Target, the hemin import ATP-binding protein HmuV from Puniceicoccales: MLCADKVSFSYGRRTVVDNVSLAVEPGKVIAILGPNGAGKTSLFRLLSGGEEPEEGTVTLDGKPLKSFAAEALARRRSVLPQTSQLGFNFTVREVVEMGRLPHARVDKSVDEEAVVEQAMAQADIGNFAERHFLSLSGGERQRVHLARCLAQVWPGDSTPAESRYLLLDEPTNNLDISHQHTCLREARLLATKGVGVACILHDFNLALAYADTCVVLFDGMVRASGTVATALTAEVISDVFGVEATMIEHEGQRVLVTLARPD
Starting binder, a nanobody, with both chains numbered sequentially as shown: QVQLQESGGGLVQPGGSLRLSCAASGRLSLIVAMSWFRQAPGKEREFVATASRVGDRTFYADSVQGRFTVSRDNAKNTVYLQMNSLKPEDTAVYYCAILIFDLARGLEEYWGQGTQVTVSS

Modelled complex:
């Protein structure tokens, strides 16, 4: 389990994460929600090991993240940042293959080409495999980076004793609605195979559809947490985001409907 | 925090040779590739050569194939560009770039400040 326990972090005098706890469980999807400036990206960096907490701890299967060598951590979790830029002249296949580099010297029994092919197929980019990455649209580039991240933590035919994690920072940003759903379906599919998934989302209905649990941040603190059914309520959304909200159900799916809040 | 230090640029006559080097330091995770780019006056930056960990391959722009050789010293986190048979059209600022796996951000690229290569008589 990848856990943050009572973590705090500040930029200078500004506390941006204040005594926050959450757990990324193998086989489950947790959504991190909140208004801009609530601390989501900073919490994400603490979870991924990109920043060290000033208070509290981040652990992977009970061991402090800081105790892991970089390559060892890269075999256990992948990170899709909010923006990904690559100015190098690689093919799509080569970019996805980069996700396998942390594994190249560890387990020769894995068919690396098959992992890359399966990750590309899941991200619906196999048709682009031999195109140069720089010739792609921004949305196509995002799907290629997602495929690289999937390949990095790809569940093999044999279940390893150690769980793997997929950490996604606003992965639906700048995608049309069809690709937003495809992106989260892909993450959900890896979760069904035992991967722990954490994602920062802005769309409450995507969290309701694809996440098991969520954390709603406000002013660097947890305002609500738990299953999406218990934590992601009309009351919480109205209070945190300043809109009028109601919950409806359509064909077995919960949907939040939001309106501008009367003063 | 990744820093790149280029060196080896200068003035050389046509047909001459230069060797550029670029040392990477700072918070290095897994290095994916180290590359050279160049920008001539009034032109867009262009790819020159890459030493990639993906397939342990080297790549060259058509304009430099057979004349330039890229190599790495992994112990020093340093990439080299051996430039032979230099032509006036090779005159440019040469930039080193590195692609790494960052612990928090996944793939990240970093660029040096560049070193001037001038080929003229």
């Amino acid at each position: 389990m990848l856990c943050a326990d009572k973590v705090s972090f500040s930029y200078g005098r500004r506390t941006v994460v204040d005594n926050v706890s959450l757990a990324v469980e193998p086989g489950k999807v947790i959504a991190i929600l909140g208004p801009n400036g609530a601390g989501k990206t900073s919490l994400f960096r603490l979870l991924s090991g990109g920043e060290e907490p000033e208070e509290g701890t981040v652990t992977l299967d009970g061991k402090p993240l800081k105790s892991f060598a970089a390559e060892a951590l890269a075999r256990r979790r992948s990170v899709l940042p909010q923006t990904s830029q690559l100015g190098f002249n690689f093919t799509v296949r080569e970019v996805v293959e980069m996700g396998r580099l942390p594994h190249a010297r560890v387990d020769k029994s894995v068919d690396e080409e098959a992992v890359v092919e399966q990750a590309m197929a899941q991200a619906d980019i196999g048709n682009f495999a031999e195109r140069h990455f720089l010739s792609l649209s921004g949305g196509e580039r995002q799907r290629v980076h997602l495929a690289r991240c999937l390949a990095q933590v790809w569940p093999g035919d044999s279940t390893p004793a150690e769980s793997r994690y997929l950490l996604l920072d606003e992965p639906t940003n700048n995608l049309d609605i069809s690709h937003q759903h495809t992106c989260l379906r892909e993450a959900r599919l890896l979760a069904t195979k035992g991967v722990g998934v954490a994602c920062i989302l802005h769309d409450f209905n995507l969290a309701l559809a694809y996440a098991d649990t969520c954390v709603v941040l406000f002013d660097g603190m947890v305002r609500a947490s738990g299953t999406v059914a218990t934590a992601l309520t009309a009351e919480v959304i109205s209070d945190v985001f300043g809109v009028e909200a109601t919950m409806i159900e359509h064909e077995g799916q919960r949907v939040l409907v939001t309106l501008a809040r009367p003063d | 925090q990744v820093q790149l230090q280029e060196s080896g640029g200068g003035l050389v006559q046509p047909g001459g040779s230069l060797r550029l080097s670029c040392a990477a330091s700072g918070r290095l995770s897994l290095i994916v590739a180290m590359s050279w780019f160049r920008q001539a006056p009034g032109k867009e930056r262009e790819f020159v050569a890459t030493a990639s960990r993906v397939g342990d391959r080297t790549f060259y722009a058509d304009s430099v194939q057979g004349r330039f050789t890229v190599s790495r010293d992994n112990a020093k986190n340093t990439v080299y560009l051996q430039m032979n048979s230099l032509k006036p059209e090779d005159t440019a600022v040469y930039y080193c770039a590195i692609l790494i796996f960052d612990l928090a951000r996944g793939l990240e690229e970093y660029w040096g400040q560049g070193t001037q290569v001038t080929v003229s008589s």

Structures and outcomes alike are computed here; no effect described on this page has been measured in an experiment.

## Trial 1: A104H/R105M/L107W

If A104H/R105M/L107W were made on the starting binder, the first template, binding to the target would probably be compromised. All three substitutions are in CDR3. A104 lies lightly against the target's S48, G50, R77 and V79; H104 settles on G49 and G50, and its side chain hydrogen-bonds to the backbone of G49. R105 is only near P81, while M105 reaches R45 and G50. W107 keeps leucine's contacts with M98 and R148. Elsewhere, the binder's F59 gains E94 and L30 loses E71. The contacts alone do not explain the result, though the added bulk may fit poorly. The template is unchanged.

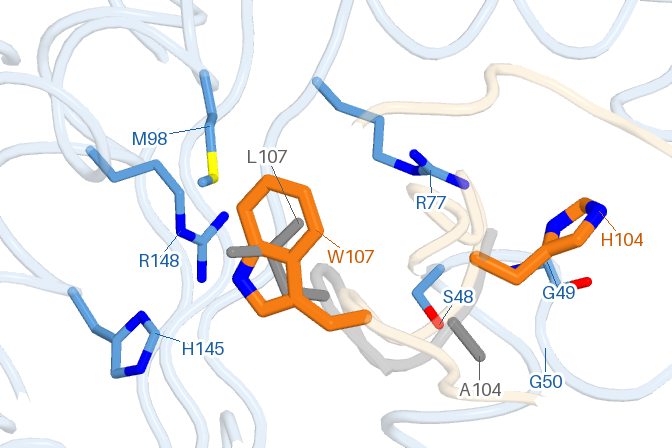
A104H and L107W near target residues S48, G49, G50, R77, M98, H145 and R148, with old side chains gray, new ones orange and target residues blue. Each close-up shows one of several predicted models, with close polar atoms joined by dashes; the text goes by what most predictions agree on, which may be fewer bonds.

## Trial 2: R57K/F101W/L103D

Grafting R57K/F101W/L103D onto the template is predicted to loosen its grip on the target. In CDR2, R57 forms a salt bridge with the target's E94, and K57 stays nearby without forming one. In CDR3, F101 rests on M98, L101 and P102, whereas W101 turns to G99 and Q152. L103 covers A70 and its backbone hydrogen-bonds to R77; D103 keeps the backbone bond but loses A70. A charged aspartate is probably a poor stand-in for a greasy side chain beside an alanine. The starting binder remains the template.

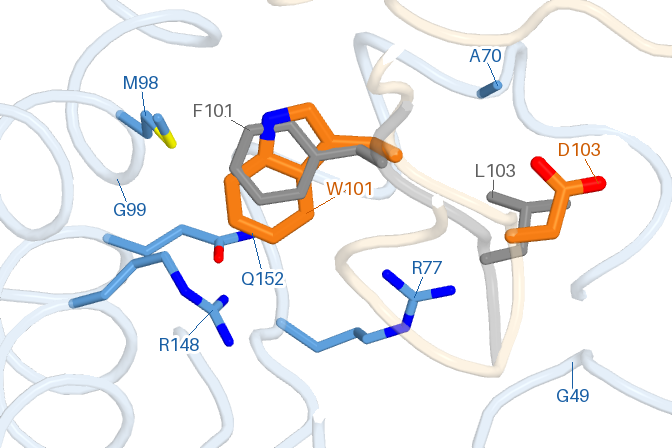
F101W and L103D near target residues G49, A70, R77, M98, G99, R148 and Q152.

## Trial 3: A33I/S35Y

Seemingly, the A33I/S35Y variant's predicted affinity for the target, compared with that of the template, is lower. Both residues are in CDR1 and sit against the target's F88. I33 shifts to F90, and Y35 keeps only a loose contact with F88. The neighbors suffer too: the binder's V32 lets go of M98, and V54 loses both E97 and M98. Two larger side chains in a tight spot probably push the surrounding residues out of place, though the trial cannot say which matters more. Neither substitution is carried forward.

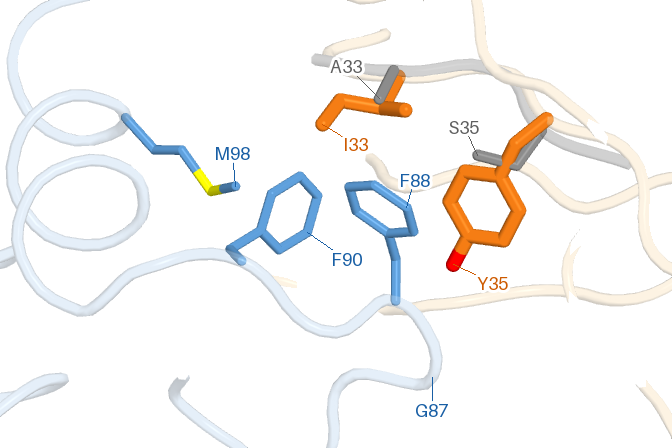
A33I and S35Y near target residues G87, F88, F90 and M98.

## Trial 4: R53W/I98V/G106L

If this binder is edited by R53W/I98V/G106L, it is expected to bind the target less strongly. R53, in CDR2, lies on the target's L101 but close to R105, which carries the same charge. W53 removes that repulsion, yet touches L101 only lightly. In CDR3, I98 and V98 are equally marginal near F88, while G106L turns a slight approach to V79 into a real contact with P81. The weaker hold on L101 may contribute, but the contacts give no clear account of the loss. The template stays put.

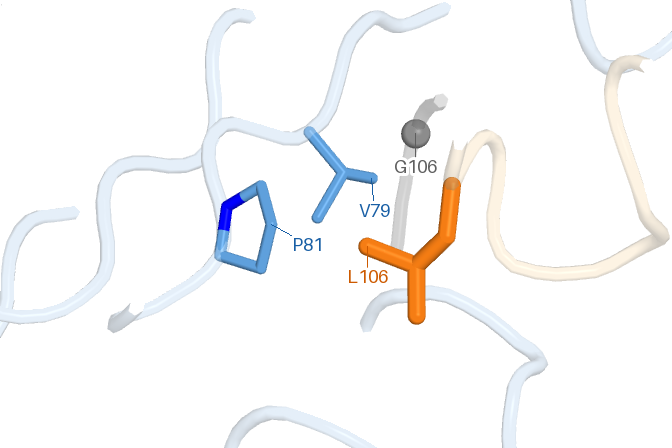
G106L near target residues V79 and P81.

## Trial 5: A33L/A97R

Scoring A33L/A97R suggests much poorer predicted binding to the target. L33, in CDR1, keeps alanine's contact with the target's F88 and adds F90. In CDR3, A97 also rests on F88; R97 gives that up, and its side chain hydrogen-bonds to the backbone of G87 instead. Around them, the binder's S35 loses F88 and L99 loses both L86 and F88, while L107 gains L86. A long, charged arginine probably crowds the greasy surroundings of F88, and one hydrogen bond does not appear to make up for it. The template is kept.

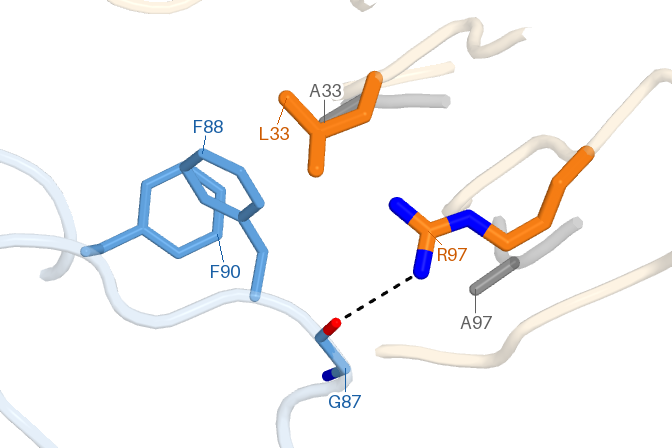
A33L and A97R near target residues G87, F88 and F90.

## Trial 6: V32W/F59H/E109N

The model's estimate is that V32W/F59H/E109N strongly diminishes binding. In CDR1, V32 sits on the target's M98 and L101, and W32 spreads further, onto F90 and E97. In CDR2, F59 has a slight contact with E94 that H59 loses. In CDR3, N109 keeps the side-chain hydrogen bond to the backbone of G87 and the contact with L86, but not F88. The binder's F37 gains F88, while V54 loses E97 and M98. The tryptophan's size may be what displaces V54, so its wider reach need not be a gain. The template does not change.

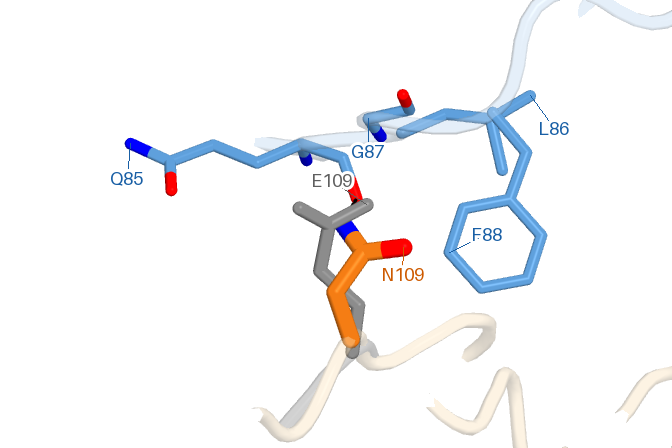
E109N near target residues Q85, L86, G87 and F88.

## Trial 7: V54F/L103H/L107W

If V54F/L103H/L107W were made, predicted binding of this binder to the target would probably be badly compromised. V54, in CDR2, touches the target's E94, E97, M98 and L101; the larger F54 holds only E97 and L101. In CDR3, H103 stays on A70 but replaces the backbone hydrogen bond to R77 with one from its side chain. W107 again matches leucine's contacts with M98 and R148. The binder's R105 gains a salt bridge with E51, and L30 loses P102. Phenylalanine is probably too bulky to nestle where valine does. The template is retained.

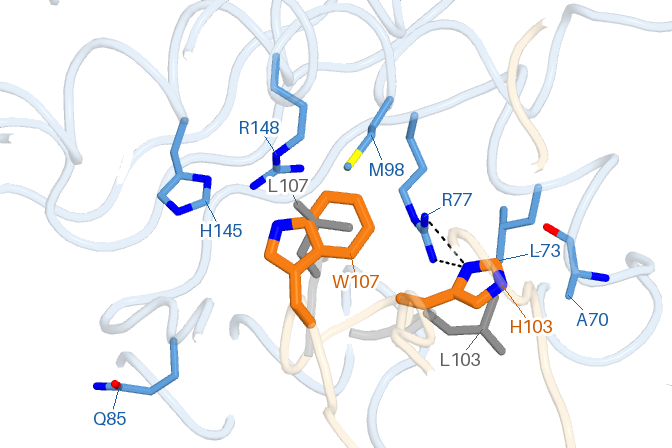
L103H and L107W near target residues A70, L73, R77, Q85, M98, H145 and R148.

## Trial 8: S52G/R105K/L107V

Grafting S52G/R105K/L107V onto the template is predicted to weaken its hold on the target. In CDR2, S52 rests on the target's F90, and G52, with no side chain, has no steady contact. In CDR3, R105K swaps one positive charge for another, and both residues merely approach P81. L107 covers M98 and R148, but V107 keeps only R148. The shorter valine probably offers too little greasy surface to reach the methionine. The starting binder is still the template.

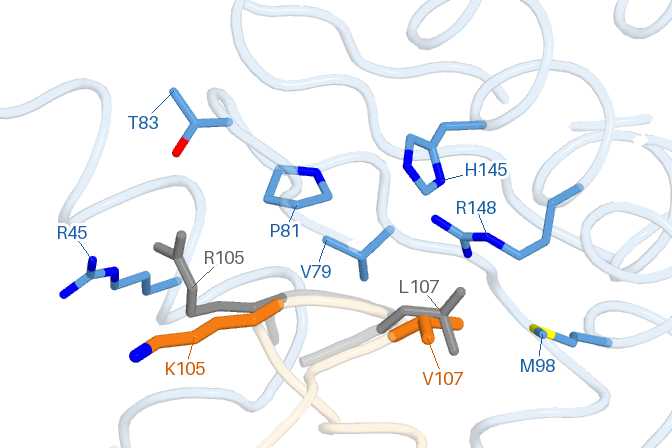
L107V and R105K near target residues R45, V79, P81, T83, M98, H145 and R148.

## Trial 9: S29D/L99A/E109N

Seemingly, the predicted affinity of the S29D/L99A/E109N variant is lower than the template's. In CDR1, S29 and D29 both make only slight contact with the target's A70. In CDR3, L99 spans L86, F88 and M98, and A99 keeps F88 alone. N109 holds L86 and F88 but loses glutamate's side-chain hydrogen bond to the backbone of G87. Elsewhere, the binder's L107 gains L86 and L30 loses E71. Asparagine is shorter than glutamate and uncharged, which may make it a weaker partner for G87. The template stands.

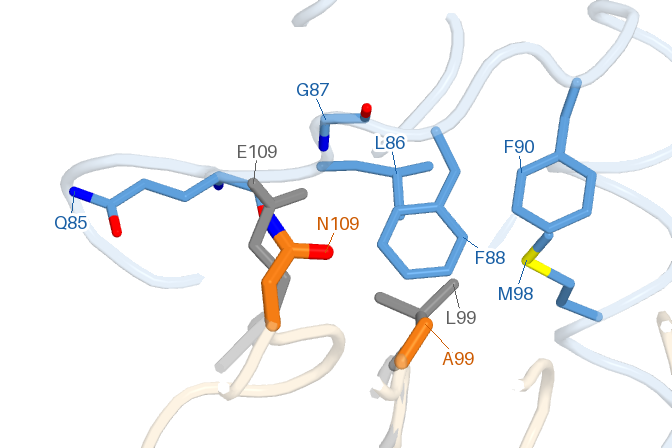
E109N and L99A near target residues Q85, L86, G87, F88, F90 and M98.

## Trial 10: L30V/L99P

If this binder is edited by L30V/L99P, it is expected to bind the target far less strongly. In CDR1, L30 touches the target's E71, L101 and P102; the shorter V30 loses P102. In CDR3, P99 keeps F88 and picks up F90, but gives up L86 and M98. The binder's F37 gains F88 as E109 loses it. Proline restricts the backbone, so it may force the loop into a less suitable shape, although L30V could also contribute. The template carries on unaltered.

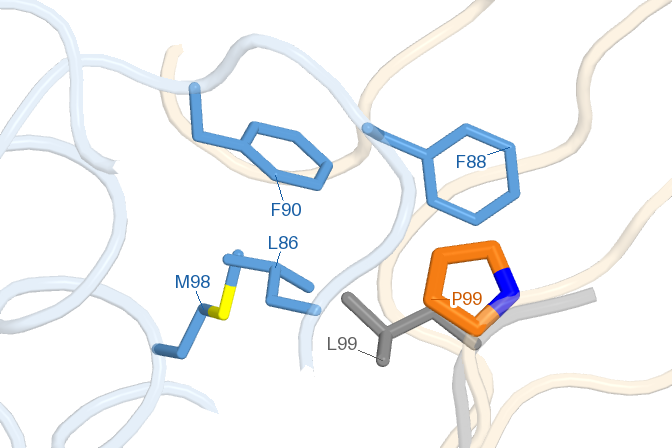
L99P near target residues L86, F88, F90 and M98.

## Trial 11: A33T/L107V

Scoring A33T/L107V suggests poorer predicted binding to the target. T33, in CDR1, leaves the target's F88 for F90. V107, in CDR3, keeps R148 and loses M98. There are gains: the binder's R27 hydrogen-bonds through its side chain to the backbone of G49, F59 reaches F88, and L103 reaches G49. Against these, S35, A97 and L99 all lose F88. Valine's smaller greasy surface is a plausible part of the loss, but A33T changes at the same time. The template is not replaced.

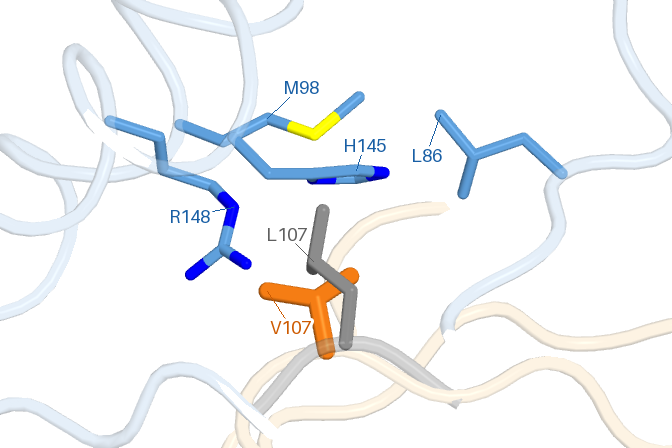
L107V near target residues L86, M98, H145 and R148.

## Trial 12: G55R/E108Q

The model's estimate is that G55R/E108Q boosts binding. G55, in CDR2, has no steady contact with the target. R55 lies against E97 and forms a salt bridge with it, though it also comes close to R93, which has the same charge. In CDR3, neither E108 nor Q108 touches the target steadily. The new pairing of opposite charges is a plausible source of the gain, but the trial does not separate it from E108Q. The design with R55 and Q108 becomes the template.

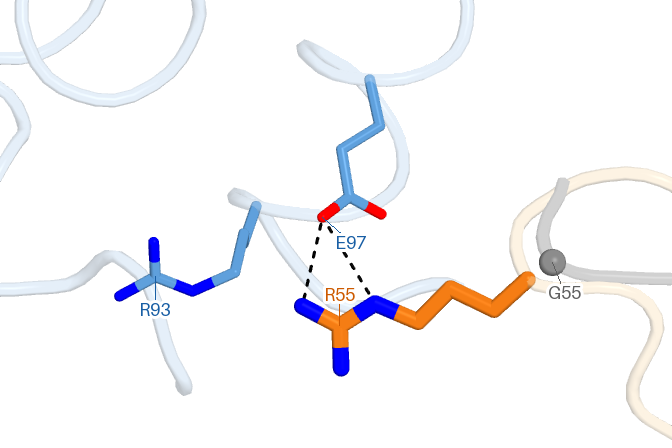
G55R near target residues R93 and E97.

## Trial 13: V32R/A33V/F59I

If V32R/A33V/F59I were made on the new template, predicted binding would probably be severely compromised. In CDR1, V32 rests on the target's M98 and L101, and R32 has no steady contact at all. V33 has only a loose hold near F88 and F90, where alanine sits firmly on F88. In CDR2, F59 now lies on F90, a contact I59 loses. The binder's L30 drops L101 and P102, V54 drops E94, and I31 gains L101. A charged arginine is probably ill suited to the greasy patch of M98 and L101. The template keeps R55 and Q108 only.

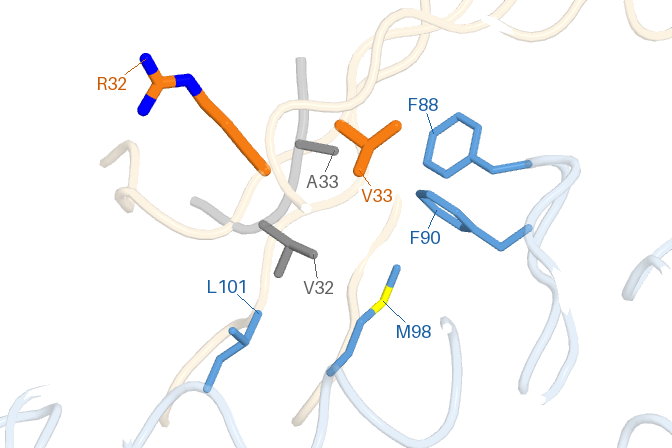
A33V and V32R near target residues F88, F90, M98 and L101.

## Trial 14: V54H/A104V/E109Y

Grafting V54H/A104V/E109Y onto the template is predicted to loosen its grip on the target greatly. In CDR2, V54 touches E94, E97 and M98; H54 is left with a side-chain hydrogen bond to E97. In CDR3, V104 adds G49 to alanine's contact with G50. Y109 spreads over Q85, L86, G87 and F88, but loses glutamate's hydrogen bond to the backbone of G87. The binder's F101 gains Q152, and R55 moves away from R93. Tyrosine's broad surface probably does not replace what the charged glutamate provides. The template is untouched.

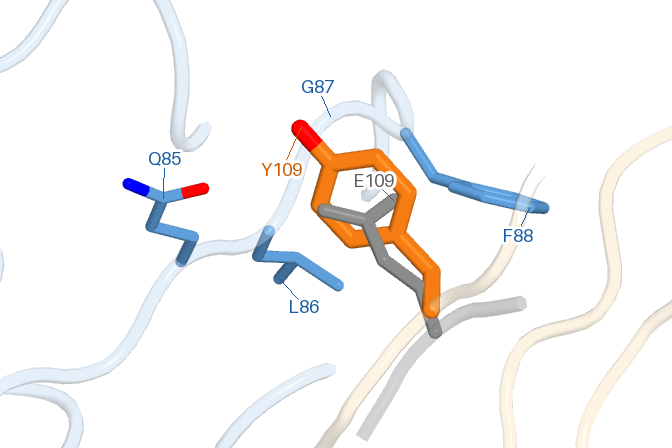
E109Y near target residues Q85, L86, G87 and F88.

## Trial 15: S29D/F101L/L103V

Seemingly, the S29D/F101L/L103V variant's predicted affinity for the target is higher than the template's. In CDR1, D29 rests more firmly on A70 than S29 does. In CDR3, L101 keeps P102 but gives up M98. V103 holds A70, adds L73 and A74, and retains the backbone hydrogen bond to R77. The binder's L30 trades L101 for A70, while A104 moves from G50 to G49 and gains a backbone hydrogen bond to S48. Valine's compact, greasy side chain probably suits this small hydrophobic patch, though the three substitutions are not separated. All three enter the template.

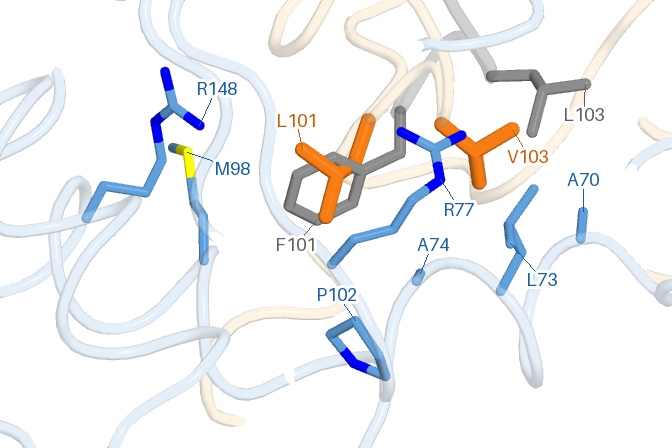
L103V and F101L near target residues A70, L73, A74, R77, M98, P102 and R148.

## Trial 16: L30I/R55G/L99E

If this binder is edited by L30I/R55G/L99E, it is expected to bind the target more strongly. In CDR1, I30 keeps E71 and P102 but loses A70. In CDR2, R55G restores the original glycine, removing both the salt bridge with E97 and the nearby like charge of R93. In CDR3, L99 covers L86, F88 and M98, while E99 only skims L86 and G87. The binder's F37 gains G87, and F47 and T50 gain F88; A33 and S35 lose F88, and S52 loses F90. The contacts do not clearly explain the gain. This design is the new template.

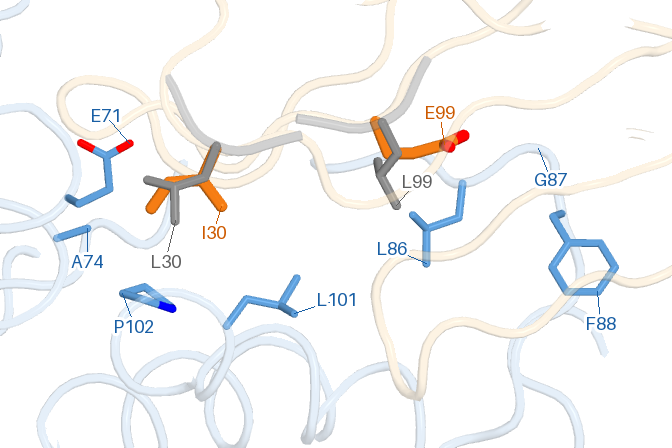
L30I and L99E near target residues E71, A74, L86, G87, F88, L101 and P102.

## Trial 17: F59Q/A104H/L107I

Scoring F59Q/A104H/L107I suggests poorer predicted binding to the target. In CDR2, F59 now lies on F88, and Q59 barely reaches it. In CDR3, H104 keeps alanine's backbone hydrogen bond to S48 and contact with G49, then adds G50 and side-chain hydrogen bonds to R77 and the backbone of S48. I107 holds L86, M98 and R148, but loses S84 and the backbone hydrogen bond to it. The binder's R53 and V54 both lose L101. Polar glutamine is probably a weak partner for an aromatic ring. The template remains the design from trial 16.

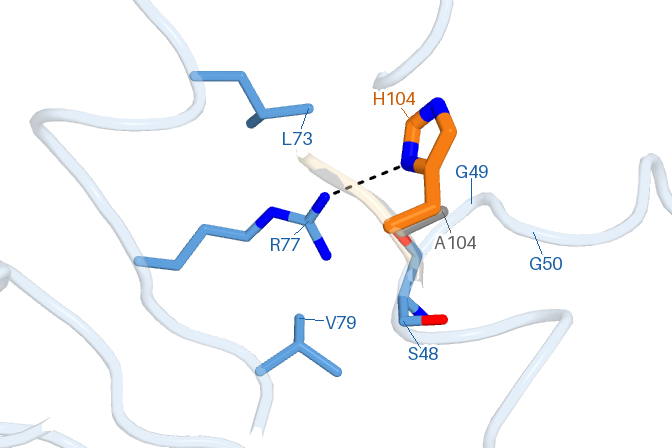
A104H near target residues S48, G49, G50, L73, R77 and V79.

## The final design

The best design is the template from trial 16, predicted to bind far better than the starting binder: QVQLQESGGGLVQPGGSLRLSCAASGRLDIIVAMSWFRQAPGKEREFVATASRVGDRTFYADSVQGRFTVSRDNAKNTVYLQMNSLKPEDTAVYYCAIEILDVARGLQEYWGQGTQVTVSS

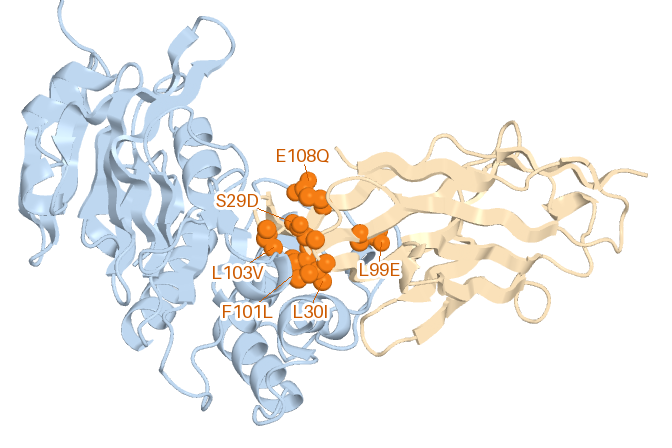
The whole final complex, with the target pale blue, the binder pale orange and side chains that differ from the start shown as orange spheres.

## What HmuV favors in a binder

Substitutions always came in groups, so these lessons describe what the predictions favor, not the proven effect of any one residue.

The predictions favor a compact, greasy center: V32 and V54 against the target's M98 and L101. Larger, charged or polar replacements there appear only in trials with large losses. L107 belongs to the same surface, spanning L86, M98 and R148, and neither tryptophan, valine nor isoleucine accompanies a gain. V103 suits the patch of A70, L73 and A74, while aspartate and histidine at that position appear in losing trials.

Around G87 and F88, the predictions favor E109, whose side chain hydrogen-bonds to the backbone of G87, and an aromatic F59. A33 and A104 seem best left small, since every larger residue tried there comes with a loss, even when it adds contacts. R57 is worth keeping for its salt bridge with E94.

Other positions are less settled. At 99, glutamate appears in a gain, while alanine and proline appear in losses. At 55, arginine arrives with one gain and leaves with another, so its salt bridge is not clearly needed. The main things to avoid are bulk in tight spots, charge on greasy patches, and judging a substitution by its number of contacts.